Nanobody edits against the protease Prp

The target is the bacterial ribosomal processing cysteine protease Prp: MIRVNVFKDSDGNCRGIQLKGHAGYDDYGRDIICASVSALALNMANSVEQFTDDGFDGSVEEESGAFEFSFTGNISAESKLLMDSLILGLRNIAETYGEQYIKIRFEEV

The starting nanobody, numbered sequentially along its chain, is: QLQLVESGGGLVQAGGSMRLSCAASRNIGFYIMGWHRQAPGKQRELVAKIMDDSTDYADSVKGRFTISRDNTKNTVYLQMNSLKVEDTAVYYCAAVMLFGGRYYWGQGTQVTVSS

Structure prediction before any mutation:
Amino acid sequence: MIRVNVFKDSDGNCRGIQLKGHAGYDDYGRDIICASVSALALNMANSVEQFTDDGFDGSVEEESGAFEFSFTGNISAESKLLMDSLILGLRNIAETYGEQYIKIRFEEV
Amino acid sequence: QLQLVESGGGLVQAGGSMRLSCAASRNIGFYIMGWHRQAPGKQRELVAKIMDDSTDYADSVKGRFTISRDNTKNTVYLQMNSLKVEDTAVYYCAAVMLFGGRYYWGQGTQVTVSS
């Protein structure tokens, strides 16, 4: 199961996201759920970097596939849309395959 | 925009050692960090790269050079030992986000190895 934690700030903005675990849908290198989740997450981070001036921190762990991302300052309208797009994609994967593979939680920070 | 600032270059005798530093303006946890070099009249070549704890080296520097990073300082290092005259080049710090297509480059630092 991939655990997704979406962190909202006191203003209700999605300030960060954390992905941990494996879907366990198929064998290593053929897990379409893990591949799809990684592609969506990294595309969001790349898009924030290329299309906005917003500050962010985070990392990806090569072995585990763990992903962490957080904005360090102001969140532009463009970055909000990019984060909403990621959450939409993750929700759609969870609805298609089920919560045994991916589960999304929202937390306040 | 990610900015990279190299330091530590200079003149060194063959057989000596030198450590290059590259300070990044942002957390480097998403980036493949690396060192490239360009000798006079030569093409720029990869020397070493690091992502997470995974490292890779050009054959010409294996066993002599070590790339490392300090995430708390957003800094990448190149420890260069047993230096040879053919290691003389401008050394560039480079970064690319994992699965990203855009490379970021420092201004370069000159390393000169005298015999």
């Amino acid at each position: 199961m991939i655990r997704v934690n979406v962190f909202k700030d006191s203003d209700g903005n999605c300030r960060g996201i954390q992905l941990k675990g494996h879907a366990g849908y198929d064998d290593y290198g053929r897990d379409i759920i893990c591949a799809s989740v990684s592609a969506l997450a990294l595309n969001m981070a790349n898009s924030v970097e290329q299309f906005t001036d917003d500050g962010f921190d985070g990392s990806v762990e090569e072995e585990s596939g763990a992903f962490e991302f957080s904005f360090t300052g102001n969140i532009s309208a463009e970055s909000k849309l990019l984060m909403d797009s990621l959450i939409l994609g993750l929700r759609n994967i969870a609805e298609t395959y089920g919560e045994q593979y991916i589960k999304i939680r929202f937390e306040e920070v | 925009q990610l900015q990279l600032v190299e330091s530590g270059g200079g003149l060194v005798q063959a057989g000596g050692s030198m450590r290059l530093s590259c300070a990044a303006s942002r957390n480097i946890g998403f980036y493949i960090m690396g060192w490239h070099r360009q000798a006079p009249g030569k093409q720029r070549e990869l020397v070493a790269k690091i992502m997470d704890d995974s490292t890779d080296y050009a054959d010409s520097v294996k066993g002599r050079f070590t790339i490392s990073r300090d995430n708390t300082k957003n800094t990448v290092y190149l420890q260069m030992n047993s230096l040879k005259v053919e290691d003389t080049a401008v050394y560039y710090c480079a970064a690319v986000m994992l699965f990203g297509g855009r490379y970021y480059w420092g201004q370069g630092t000159q390393v000169t190895v005298s015999s």

Every structure and outcome here is computed, and none has been measured.

Round 1. Q: With the starting nanobody as the reference, what comes of changing its asparagine 27 to aspartate and glycine 101 to valine? A: The pair is predicted to be harmful. Asn27 rests against target Asp57, and Gly101 grazes target Gln50. The variant cannot be placed reliably, so repulsion between the aspartates is only a possible cause.

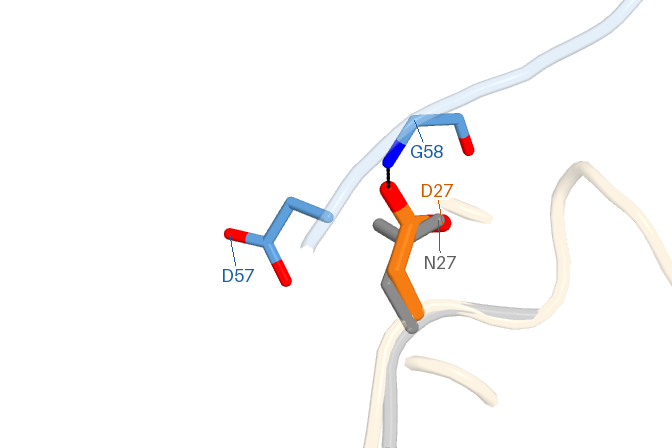
Asparagine 27 to aspartate near target Asp57 and Gly58, with the old side chain gray, the new one orange and target residues blue. Dashes in these pictures mark polar contacts in a single prediction; the text goes by what most predictions agree on, which may be fewer bonds.

Round 2. Q: What about phenylalanine 30 to tyrosine with tyrosine 31 to arginine? A: This is a predicted loss. Phe30 lies on a strand surface formed by target Phe56, Gly58, Ser59, Val60, Phe67 and Phe69, while Tyr31 hydrogen-bonds to target Glu49. A hydroxyl may suit that largely nonpolar patch poorly, but the new binding geometry is uncertain and either edit could be responsible.

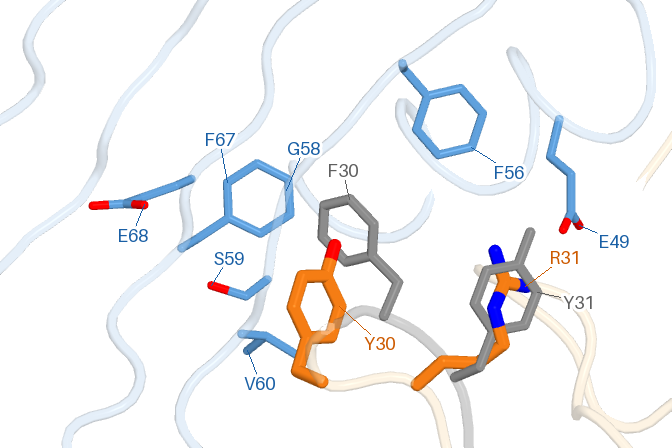
Phenylalanine 30 to tyrosine and tyrosine 31 to arginine, overlaid on the reference pose near target Glu49, Phe56 and Phe67.

Round 3. Q: How do phenylalanine 30 to methionine and glycine 100 to glutamine fare? A: They are expected to reduce affinity. A flexible chain replaces the ring on the strand patch, and a side chain appears where Gly100 brushes target Asn46. No dependable model shows where either ends up.

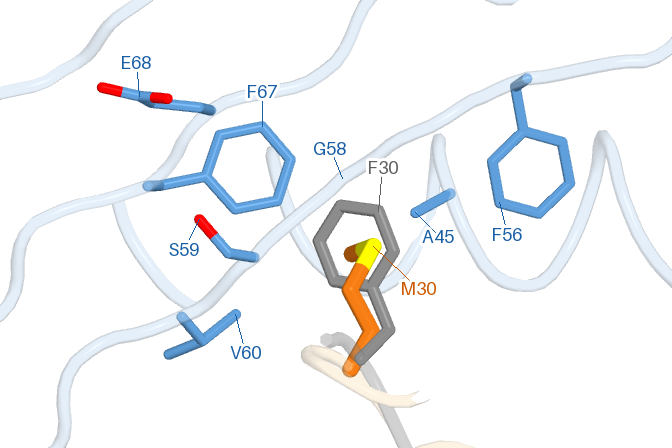
Phenylalanine 30 to methionine near target Phe56, Val60 and Phe67.

Round 4. Q: What follows from aspartate 53 to threonine and phenylalanine 99 to glycine? A: A predicted gain makes this the new reference. Asp53 has no stable partner, whereas Thr53 hydrogen-bonds to target Glu62, against which binder Met51 and Asp52 now settle. Gly99 only skims target Asn46, and both Phe99's and Leu98's packing on target Leu42 disappears. Removing a negative charge near Glu62 may outweigh that, though the edits are not tested separately.

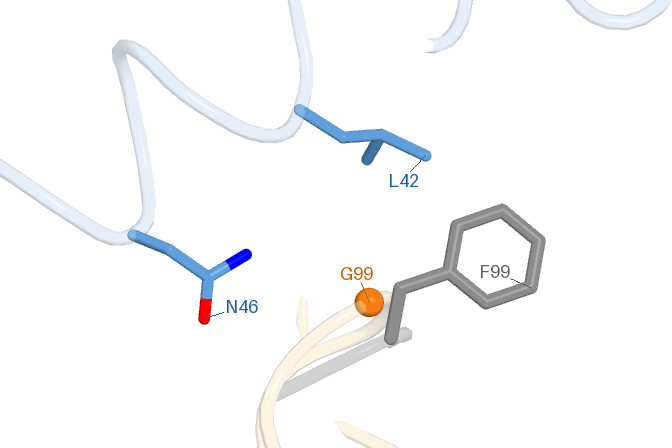
Phenylalanine 99 to glycine near target Leu42 and Asn46.

Round 5. Q: What happens with aspartate 52 to tyrosine and serine 54 to leucine? A: The predicted loss is large. Asp52 hydrogen-bonds to the backbone of target Glu62 despite their like charges, and Ser54 bonds to the same residue. Bulkier side chains may disrupt this polar network, although the variant's placement is unresolved.

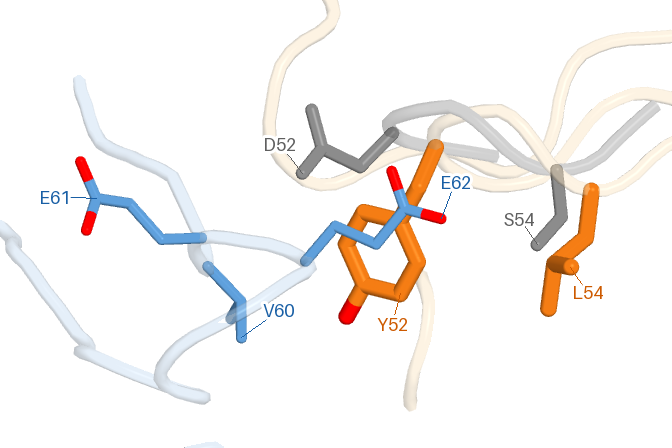
Aspartate 52 to tyrosine and serine 54 to leucine near target Val60, Glu61 and Glu62.

Round 6. Q: And arginine 26 to glutamine with arginine 102 to glutamate? A: Together they are predicted to be harmful. Arg26 leans on target Phe56, and Arg102 lightly touches target Gln50. No trustworthy complex emerges, but losing positive charge is plausibly unfavorable beside such an acidic site.

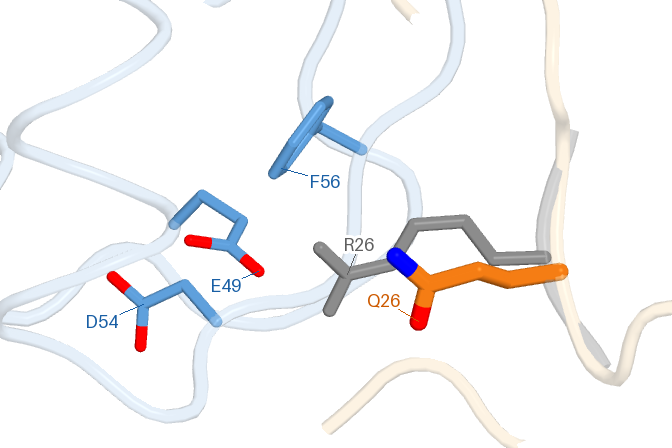
Arginine 26 to glutamine near target Glu49, Asp54 and Phe56.

Round 7. Q: What do tyrosine 31 to lysine and serine 54 to asparagine do? A: They are predicted to be harmless, with no clear gain, so the reference stays. Lys31 trades tyrosine's hydrogen bond and packing with target Glu49 for a salt bridge, while Asn54 loses serine's bonds to target Glu62. Binder Arg26 and Asn27 exchange their earlier packing for bonds to the target backbone. These shifts may roughly cancel.

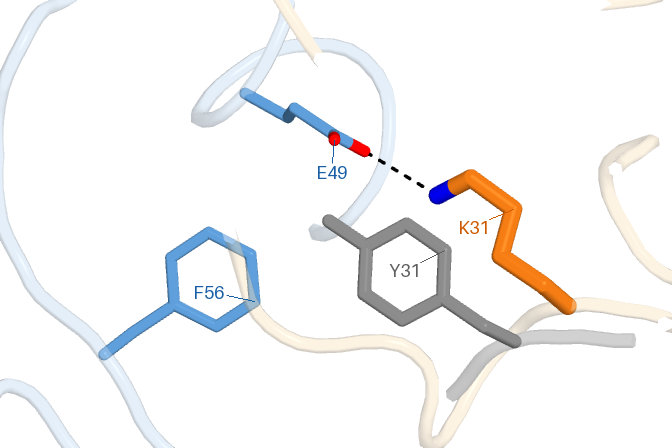
Tyrosine 31 to lysine near target Glu49 and Phe56.

Round 8. Q: How does the design take asparagine 27 to arginine and glycine 100 to histidine? A: The edits are expected to reduce affinity. Arg27 stays against target Asp57 and adds a salt bridge, but His100 loses the backbone hydrogen bond that Gly100 makes to target Asn46 in this reference. The bridge may be too exposed to compensate.

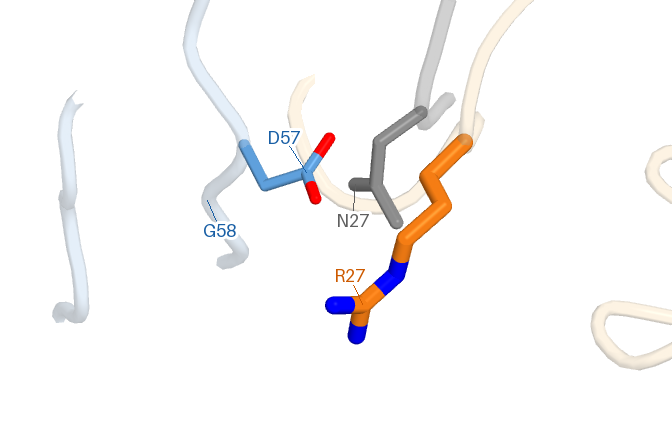
Asparagine 27 to arginine near target Asp57 and Gly58.

Round 9. Q: What is the effect of tyrosine 104 to serine? A: It brings a predicted loss. Tyr104 lies against target Glu49, whereas the short serine finds no lasting contact. Hydrogen bonds from binder Tyr31 to target Glu49 and from binder Leu98 to target Asn46 also vanish, suggesting that the ring supports its neighbors.

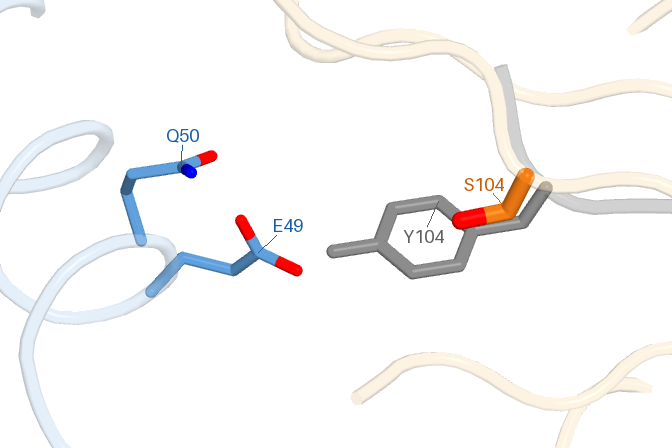
Tyrosine 104 to serine near target Glu49 and Gln50.

Round 10. Q: What about methionine 97 to valine? A: This edit is predicted to be very harmful. Met97 spans the target's helix residues Ala45, Asn46 and Glu49 and its strand residue Phe56. Short, branched valine probably cannot fill that space, though the variant has no reliable bound arrangement to confirm it.

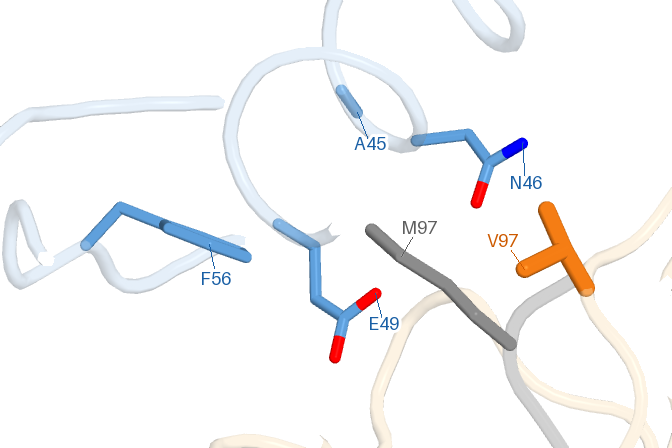
Methionine 97 to valine near target Ala45, Asn46, Glu49 and Phe56.

Round 11. Q: How do leucine 98 to valine and glycine 101 to aspartate fare? A: They are expected to enhance affinity, and both are carried forward. Val98 keeps leucine's backbone bond to target Asn46 and its contact with target Val60, and also meets target Leu42. Asp101 just reaches target Gln50, where glycine has no steady contact. Better nonpolar packing may explain the result, even as binder Thr53 and Ser54 give up hydrogen bonding to target Glu62, wholly and partly, respectively.

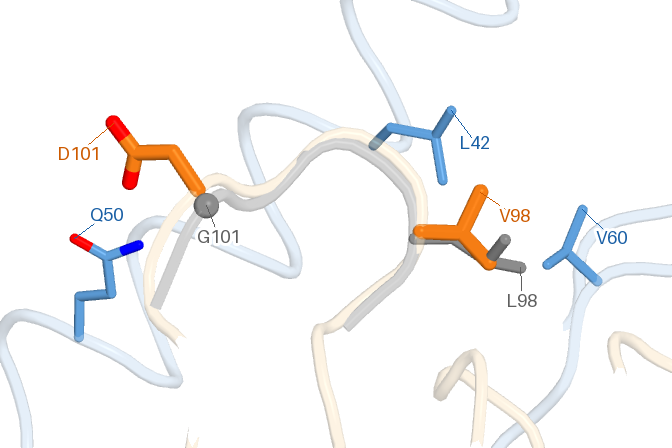
Leucine 98 to valine and glycine 101 to aspartate near target Leu42, Gln50 and Val60.

Round 12. Q: What does glycine 100 to arginine do? A: It is predicted to be harmful. Gly100 only brushes target Asn46, while Arg100 presses against it, forms a salt bridge with target Glu49 and hydrogen-bonds to target Gln50. However, target Val60 loses its backbone bond with binder Gly29 and its contact with binder Val98. Making room for a side chain here may displace the nanobody.

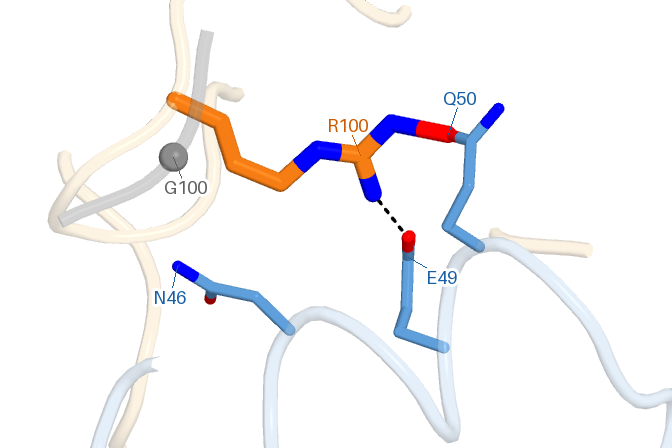
Glycine 100 to arginine near target Asn46, Glu49 and Gln50.

Round 13. Q: And serine 54 to glycine with methionine 97 to arginine? A: A large predicted loss follows. The edits remove the hydroxyl that bonds to target Glu62 and put a charge where Met97 sits between helix and strand. The new pose is uncertain, but round 10 makes position 97 the likelier cause.

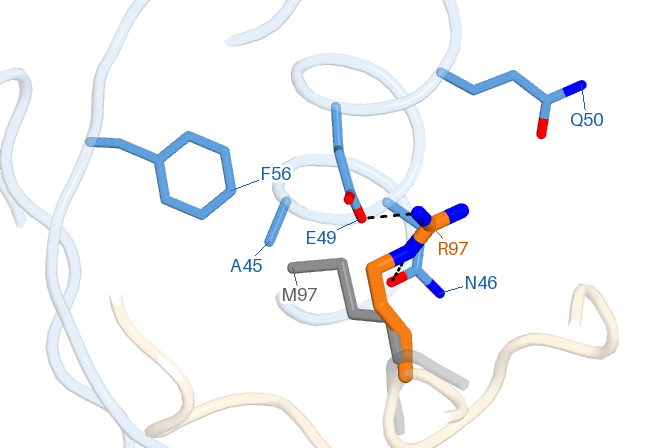
Methionine 97 to arginine near target Ala45, Glu49 and Phe56.

Round 14. Q: What comes of phenylalanine 30 to leucine? A: It is predicted to be helpful and joins the reference. Leu30 keeps target Phe56, Gly58, Ser59, Phe67 and Phe69 but releases Ala45 and Val60, and binder Val98 also leaves Val60. Binder Asn27 gains a hydrogen bond to the target's Gly58 backbone, and binder Ser54 regains its backbone bond to target Glu62. A compact, branched side chain may let the loops seat better.

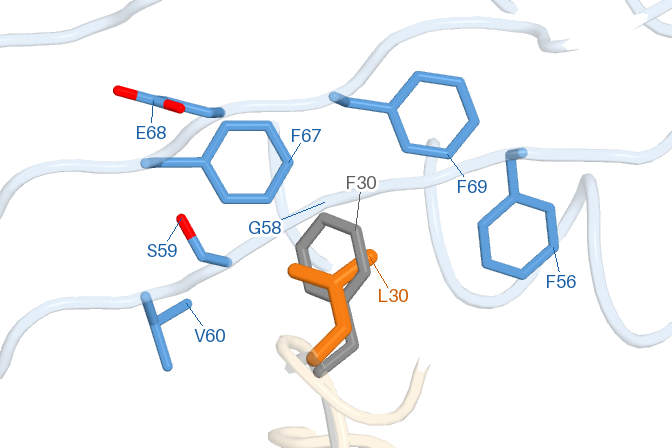
Phenylalanine 30 to leucine near target Phe56, Phe67 and Phe69.

Round 15. Q: What happens with methionine 51 to phenylalanine and threonine 53 to serine? A: The result is a predicted loss. Position 51 shifts from target Glu62 to Val60, and Ser53 loses threonine's faint touch on Glu62. Both hydrogen bonds gained in round 14 disappear, as does binder Leu30's contact with target Phe69.

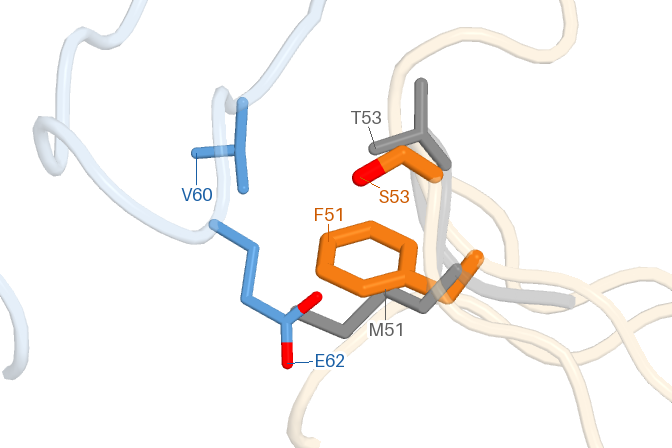
Methionine 51 to phenylalanine and threonine 53 to serine near target Val60 and Glu62.

Round 16. Q: What if methionine 51 to phenylalanine comes with valine 96 to isoleucine? A: This pairing is expected to reduce affinity. Phe51 keeps methionine's contact with target Glu62 and adds Val60, while neither residue at 96 engages the target. Binder Ser54 again loses its backbone bond to Glu62, so the ring is a plausible common cause.

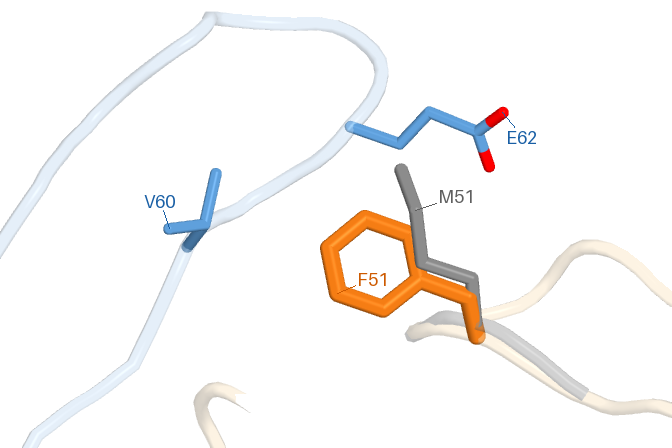
Methionine 51 to phenylalanine near target Val60 and Glu62.

Round 17. Q: How about asparagine 27 to arginine and serine 54 to arginine? A: They are predicted to be harmful. Arg27 still touches target Asp57 but lacks asparagine's bond to target Gly58. Arg54 replaces serine's hydrogen bonds to target Glu62 with packing and a salt bridge. Short polar residues may fit these places better than long charged ones.

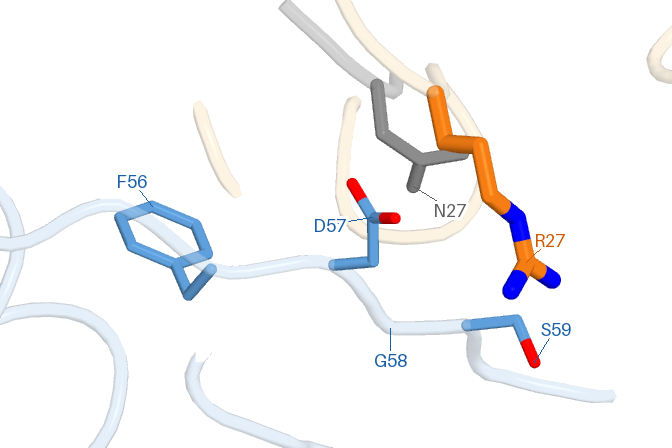
Asparagine 27 to arginine near target Phe56, Asp57, Gly58 and Ser59.

Round 18. Q: What follows from tyrosine 31 to asparagine and methionine 97 to tyrosine? A: It is a predicted loss. Asn31 gives up tyrosine's hold on target Glu49. Tyr97 hydrogen-bonds to Glu49 and keeps target Phe56, but loses target Ala45 and Asn46. New links from binder Gln1 and Arg26 to Glu49 apparently do not make up the difference.

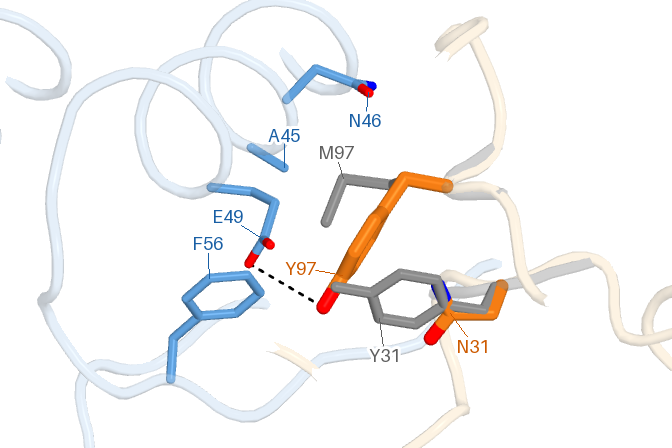
Methionine 97 to tyrosine and tyrosine 31 to asparagine near target Ala45, Asn46, Glu49 and Phe56.

The best design comes from round 14 and carries Leu30, Thr53, Val98, Gly99 and Asp101, for a large predicted gain over the start: QLQLVESGGGLVQAGGSMRLSCAASRNIGLYIMGWHRQAPGKQRELVAKIMDTSTDYADSVKGRFTISRDNTKNTVYLQMNSLKVEDTAVYYCAAVMVGGDRYYWGQGTQVTVSS

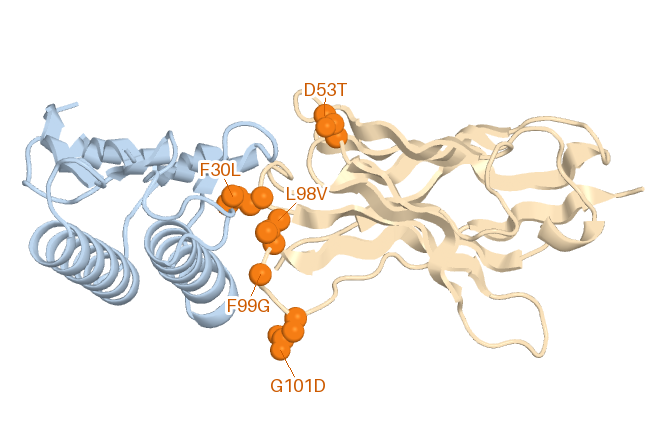
The final complex, with the target pale blue, the binder pale orange and side chains that differ from the start as orange spheres.

Against Prp, the predictions favor a nonpolar center of well-fitted binder side chains: leucine at 30 on the strand patch, methionine at 97 between helix and strand, and valine at 98 beside target Leu42. Around it they favor binder Tyr104 and Tyr31 at target Glu49, though lysine appears tolerable at 31. Short polar binder residues supply hydrogen bonds, with Asn27 meeting target Gly58, and Asp52 and Ser54 meeting target Glu62.

Single edits argue against valine at 97, serine at 104 and arginine in place of Gly100. Paired edits, less conclusively, discourage a ring at 51, bulk at 52 and 54, and charge at 27. No variant that adds a salt bridge gives a predicted gain, so even on this acidic surface the predictions favor preserving fit and backbone hydrogen bonds.